Researcher: This site on an AraC-type arabinose-binding/dimerisation domain-containing protein, from an Alphaproteobacteria bacterium, mixes acidic and basic side chains with a few greasy ones. How does an antibody Fv cover such a patch without burying an unpaired charge?

The target is MERAAFEARVREQGFDEIVERAMPANEVNAMHAHDFDAQILIVAGQMTMRREFGEHVFHTGEICEITAGTLHEERAGPLGATYVAGRRRRIMAAQ

The starting Fv is VH: EVQLQESGPSLVKPSQTLSLTCSVTGDSVTLISVSWIRKFPGNKLEYMGYITIGGPTVYHPSLKSRISITRDTSKNQHYLQLSSVTTEDTATYYCANLESNYWGEGTLVTVSA VL: DIVLTQSPATLSVTPGDSVSLSCRASQSANKDVHWYQQKSHESPRLLIKYGSERASGIPSRFSGSGSGTDFTLSINSVETEDFGMYFCQQSKIQRHTFGGGTKLEIK

Modeller: All structures and outcomes here are computed predictions, not measurements. Numbering is sequential along each chain. Binder residues carry HC or LC, for heavy or light chain; all others are the target's. Each variant is compared with the parent, the best design so far.

Initially, HC Ser35 and HC Tyr47 hydrogen-bond to Glu52, both chains surround Phe53, and CDR-H2 rests against Met31 and Leu71.

Researcher: What does LC K92M do, in CDR-L3?

Modeller: Predicted affinity is about the same, so the parent stays. LC Lys92 hydrogen-bonds to Thr67 through its backbone, which methionine can do equally well. Its added packing against Thr67 brings no clear benefit.

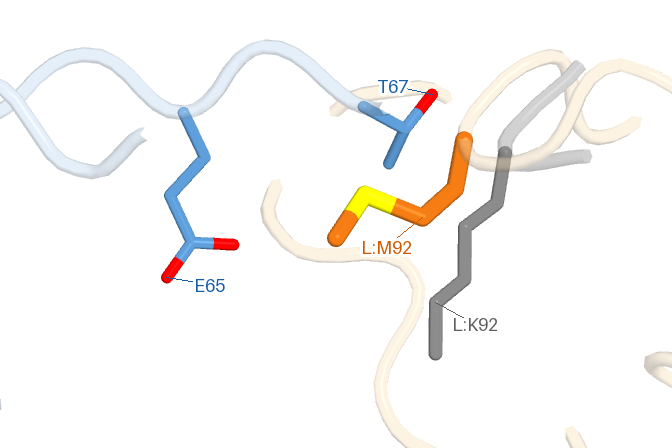
LC K92M beside Glu65 and Thr67, with the old side chain gray, the new one orange and target residues blue. The close-ups each come from a single predicted structure, whose polar contacts are dashed; the text goes by what most predictions agree on, which may be fewer bonds.

Researcher: And HC I53K, in CDR-H2?

Modeller: Predicted affinity is higher, and this becomes the parent. The isoleucine has no steady contact, while the lysine sits near Arg50, where like charges should repel. Elsewhere, LC His96 gains a hydrogen bond to Glu52. The effect may be indirect; the lysine's own contacts don't explain it.

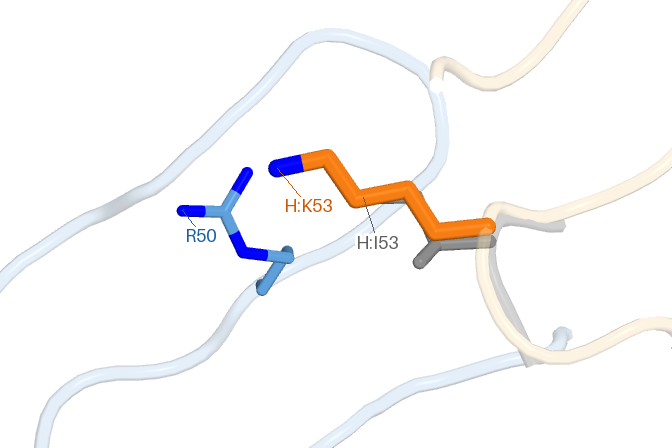
HC I53K shown with Arg50.

Researcher: How does HC L98T fare, in CDR-H3?

Modeller: It lowers predicted affinity and is dropped. HC Leu98 lies against both Glu52 and Phe53, whereas threonine reaches only Phe53, and the LC His96 bond to Glu52 disappears. The shorter, more polar side chain probably fills this space less well.

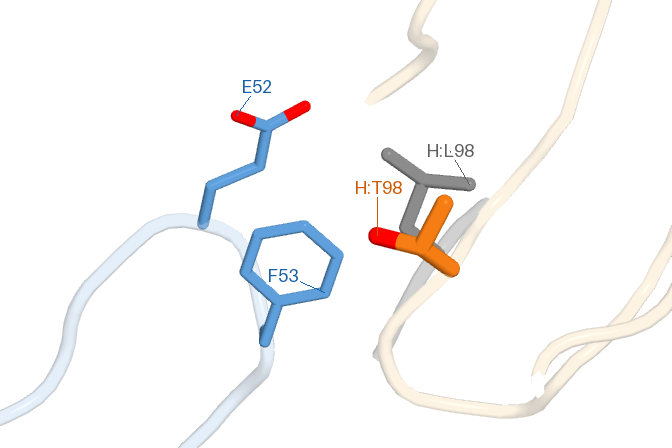
HC L98T next to Glu52 and Phe53.

Researcher: What about reversing a charge with LC K92E?

Modeller: Predicted affinity is essentially unchanged, and the parent stands. Glutamate keeps the backbone bond to Thr67 and packs against it. LC Tyr50 gains a hydrogen bond to Arg51 as LC His96 loses its bond to Glu52. Positive, neutral and negative side chains fare alike here, suggesting that the backbone does the work.

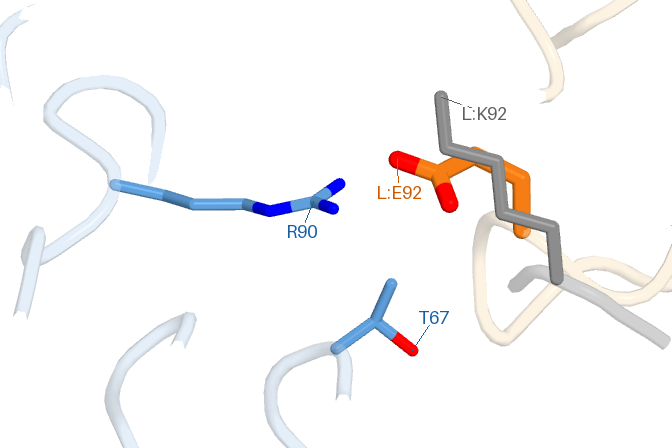
LC K92E with Thr67 and Arg90.

Researcher: What comes of HC S33F + HC E99F + LC V33L?

Modeller: Higher predicted affinity, so all three are carried forward. In CDR-H1, HC Phe33 lies against Met31, Arg51 and Glu52, where serine had no steady contact. In CDR-H3, HC Phe99 gives up glutamate's salt bridge to Arg50 but covers Arg50, Gly54 and Glu55, with a backbone-to-backbone hydrogen bond to Glu52. LC position 33, in CDR-L1, stays off the target.

HC Ile32 now meets Arg50, HC Lys53 no longer sits close to it, and HC Leu98 slips off Glu52. Charged residues have hydrocarbon stems that rings can cover, which may outweigh the lost salt bridge, though no mutation is isolated.

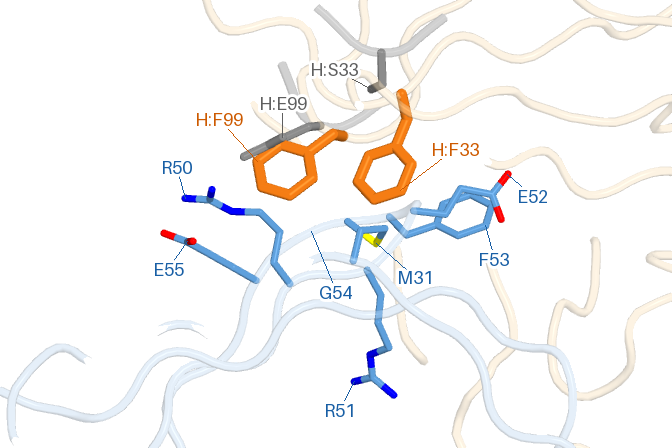
HC E99F + HC S33F with Met31 and the stretch from Arg50 to Glu55.

Researcher: And HC T52Y + LC D32Y + LC I93Y?

Modeller: Predicted affinity rises, making this the parent. HC Tyr52, in CDR-H2, touches Met31 as threonine did. Both LC positions previously lacked steady contacts. Now LC Tyr32, in CDR-L1, packs against Glu65 and hydrogen-bonds to its backbone, while LC Tyr93, in CDR-L3, reaches Thr67 and Arg90. HC Tyr50 gains a bond to the Leu71 backbone, and LC Tyr50 leaves Arg51. Tyrosine offers both a flat surface and a hydroxyl, which plausibly suits this polar area, but the credit belongs to the set.

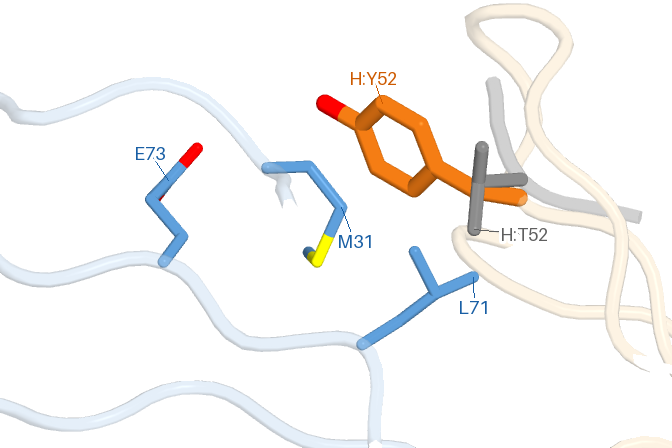
HC T52Y among Met31, Leu71 and Glu73.

Researcher: What happens with HC F99T?

Modeller: Predicted affinity is lower, so phenylalanine stays. Threonine hydrogen-bonds to the Glu52 backbone and touches Gly54, but loses the packing on Arg50 and Glu55. This single change suggests that the ring's broad coverage matters.

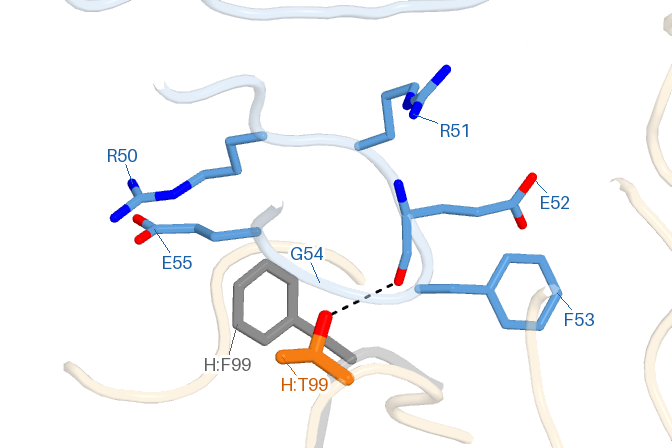
HC F99T beside Arg50 through Glu55.

Researcher: Then HC F99Y + LC H34W + LC H96N?

Modeller: Predicted affinity is much lower, and the set is discarded. HC Tyr99 keeps most of phenylalanine's contacts and hydrogen-bonds to Glu55. LC Trp34, in CDR-L1, still meets Phe53, but LC Asn96, in CDR-L3, only grazes Glu52, losing histidine's bond. Framework residues LC Leu46 and LC Lys49 both let go of Phe53. New contacts from LC Ser91 to Phe53 and a salt bridge from LC Lys92 to Glu65 don't compensate. The Phe53 pocket seems disturbed, though which mutation is responsible is unclear.

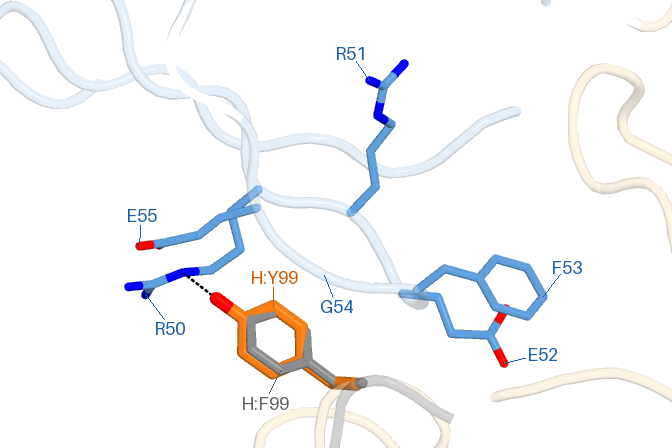
HC F99Y against the segment from Arg50 to Glu55.

Researcher: How about HC I32G + LC K31D + LC S91V + LC Q94E?

Modeller: This has higher predicted affinity and becomes the parent. In CDR-L3, LC Val91 packs against Phe53, which serine hardly reached, and LC Glu94 trades glutamine's contact with Gly69 for a salt bridge to Arg90. HC Gly32, in CDR-H1, loses isoleucine's contact with Arg50, and LC position 31, in CDR-L1, remains out of contact. HC Leu98 regains Glu52 and LC Tyr93 adds Ala68. A snugger pocket and a complementary charge are plausible reasons, though they aren't tested separately.

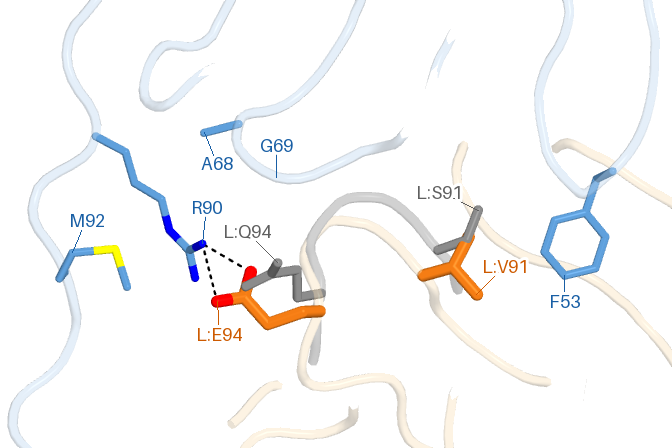
LC Q94E + LC S91V with Phe53, Ala68, Gly69 and Arg90.

Researcher: What is the result of HC Y52G + HC L98N + LC Y32H?

Modeller: Predicted affinity falls sharply, so the parent is retained. The variant has no reliable binding pose, leaving its contacts unknown. In the parent, HC Tyr52 covers Met31, HC Leu98 covers Glu52 and Phe53, and LC Tyr32 packs on Glu65 and Thr67 while bonding to Glu65's backbone and side chain. Shrinking or polarising all three may remove too much support.

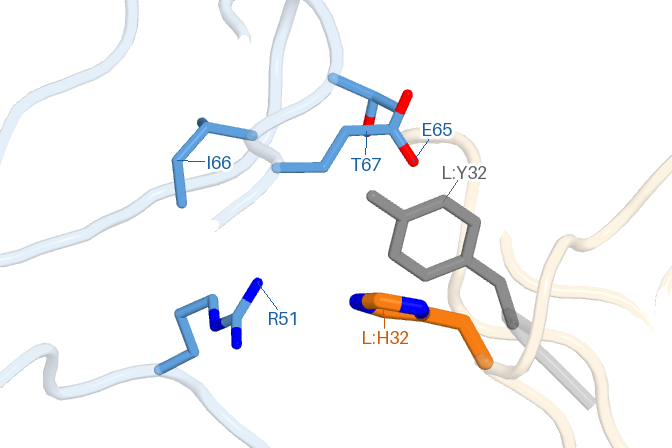
LC Y32H laid onto the parent's pose, near Arg51, Glu65, Ile66 and Thr67.

Researcher: And HC F33R + HC Y52W + LC N30D?

Modeller: Much lower predicted affinity rules this set out. HC Arg33 replaces the ring's broad packing with a positive charge near Arg50. In CDR-L1, LC Asp30 replaces asparagine's hydrogen bond to Glu65 with a negative charge beside it. HC Trp52 extends from Met31 to Arg50 and Arg51, but HC Tyr50 loses its Leu71 bond and LC Tyr32 loosens from Glu65. Repulsion combined with lost contacts is a likely explanation; tryptophan's own effect is unknown.

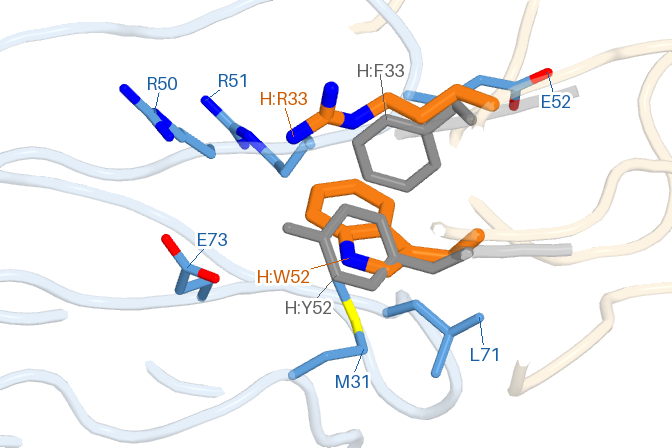
HC Y52W + HC F33R with Met31, Arg50, Arg51, Glu52 and Leu71.

Researcher: Where does HC F33Y + HC P56D + LC K49P land?

Modeller: Far below the parent in predicted affinity, and it is set aside. No trustworthy pose emerges. The mutations add a hydroxyl to the closely packed HC Phe33, put a charge where HC Pro56 in CDR-H2 meets Leu71, and remove LC Lys49, which packs on Phe53 and bonds to its backbone. Proline could also distort the framework strand. Any of these might be responsible.

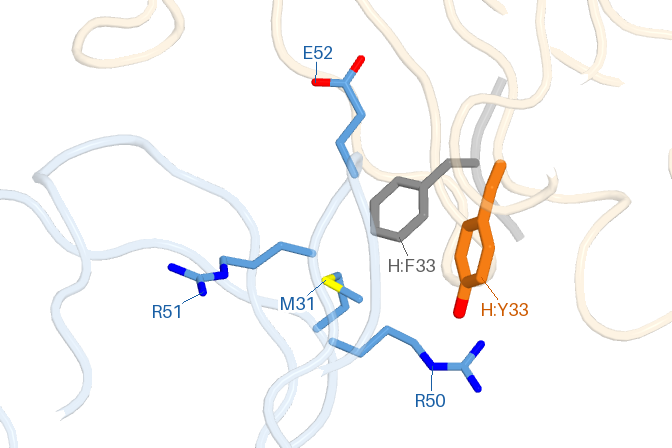
HC F33Y superimposed on the parent's pose, with Met31, Arg50, Arg51 and Glu52.

Researcher: What about HC F99Y + LC Y32W + LC K49R?

Modeller: Predicted affinity drops steeply, and none is kept. HC Tyr99 again bonds to Glu55. LC Trp32 keeps tyrosine's packing but loses its hydrogen bonds to Glu65. LC Arg49 still bonds to the Phe53 backbone, yet neither it nor LC Leu46 packs on that residue, and LC Tyr93 loses the hold it has on Asp37 in the parent. Even conservative swaps seem able to spoil the fit. HC F99Y appears in both variants that loosen LC Leu46 and LC position 49 from Phe53, but never alone.

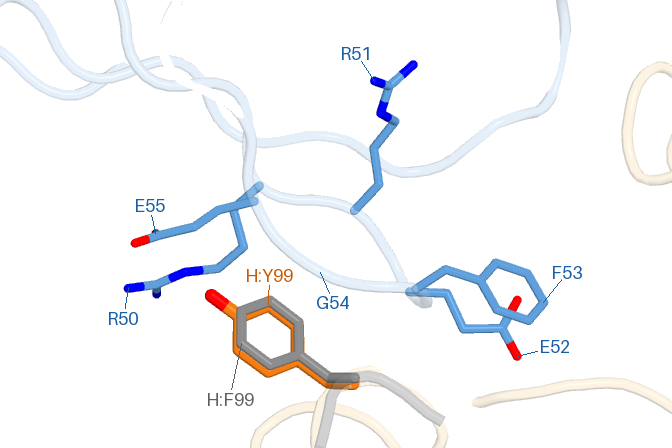
HC F99Y alongside Arg50 through Glu55.

Researcher: What does LC Y93T do alone?

Modeller: It gives lower predicted affinity, so tyrosine remains. LC Tyr93 hydrogen-bonds to Asp37 and lies against Asp37, Thr67, Ala68 and Arg90; threonine makes no steady contact. LC Tyr32 also loses its side-chain bond to Glu65, and LC Lys92 its bond to Thr67, so the ring may steady its neighbours.

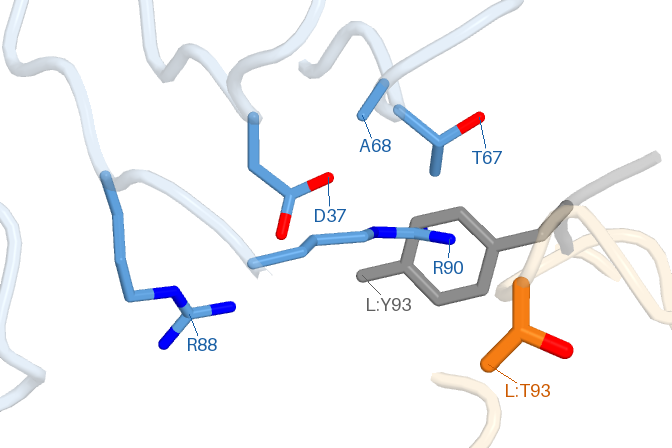
LC Y93T with Asp37, Thr67, Ala68, Arg88 and Arg90.

Researcher: And LC Y50V, in CDR-L2?

Modeller: Predicted affinity goes down, leaving the parent in place. Tyrosine spans Phe53 and His56, while valine touches only Phe53. LC Leu46 loses Phe53, LC Glu53 its hydrogen bond to His56, and LC Tyr32 its bond to the Glu65 side chain. Hydrophobicity without the ring's reach appears insufficient.

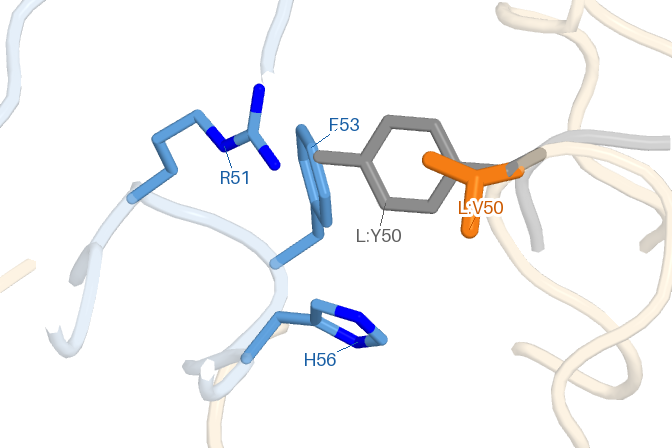
LC Y50V near Arg51, Phe53 and His56.

Researcher: How does LC Y93W compare?

Modeller: Predicted affinity is far lower, and it isn't adopted. Tryptophan keeps a hydrogen bond to Asp37 and contacts with Thr67 and Arg90, but no longer packs on Asp37 or Ala68. LC Tyr32 again loses its bond to the Glu65 side chain. Shape probably matters more than bulk, although these modest changes don't explain why it fares worse than threonine.

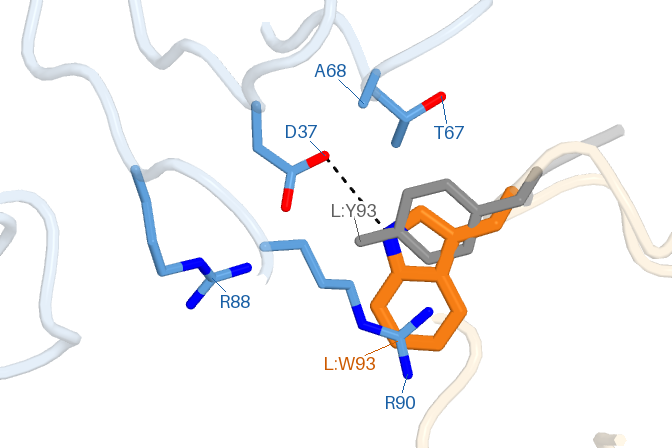
LC Y93W among Asp37, Thr67, Ala68, Arg88 and Arg90.

Researcher: Which design is best overall?

Modeller: The one carrying HC I32G + S33F + T52Y + I53K + E99F and LC K31D + D32Y + V33L + S91V + I93Y + Q94E. Its predicted affinity is far higher than at the start, and its interface is modelled with confidence.

Its sequence is VH: EVQLQESGPSLVKPSQTLSLTCSVTGDSVTLGFVSWIRKFPGNKLEYMGYIYKGGPTVYHPSLKSRISITRDTSKNQHYLQLSSVTTEDTATYYCANLFSNYWGEGTLVTVSA VL: DIVLTQSPATLSVTPGDSVSLSCRASQSANDYLHWYQQKSHESPRLLIKYGSERASGIPSRFSGSGSGTDFTLSINSVETEDFGMYFCQQVKYERHTFGGGTKLEIK

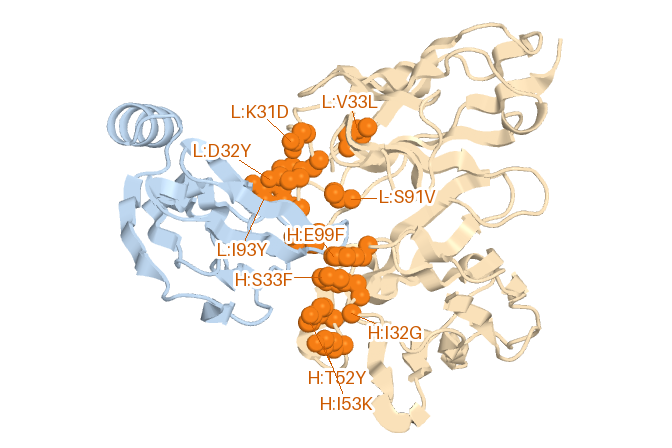
The whole final complex, with the target pale blue, the binder pale orange and side chains that differ from the start as orange spheres.

Researcher: So what does this target want from a binder?

Modeller: The predictions favor a close fit around Glu52 and Phe53. HC Ser35 and HC Tyr47 offer hydroxyls to Glu52, while HC Leu98 and LC His34, Leu46, Lys49, Tyr50 and Val91 enclose Phe53. Aromatic rings at HC 33 and 99 cover the stretch around Arg50, and CDR-H2 supplies uncharged surface for Met31 and Leu71. LC Asn30 and LC Tyr32 hydrogen-bond to Glu65, LC Tyr93 bridges Asp37 and Arg90, and LC Glu94 pairs with Arg90.

Single mutations give the firmest support to leucine at HC 98, phenylalanine at HC 99 and tyrosine at LC 50 and 93. Lysine at HC 53 helps for unclear reasons, and LC 92 is tolerant. The predictions disfavor small side chains at those four packing positions and tryptophan at LC 93. Less certainly, since the evidence comes from combined mutations, they also disfavor loosening the Phe53 pocket or replacing contacts at HC 33 and LC 30 with charges that match the target's.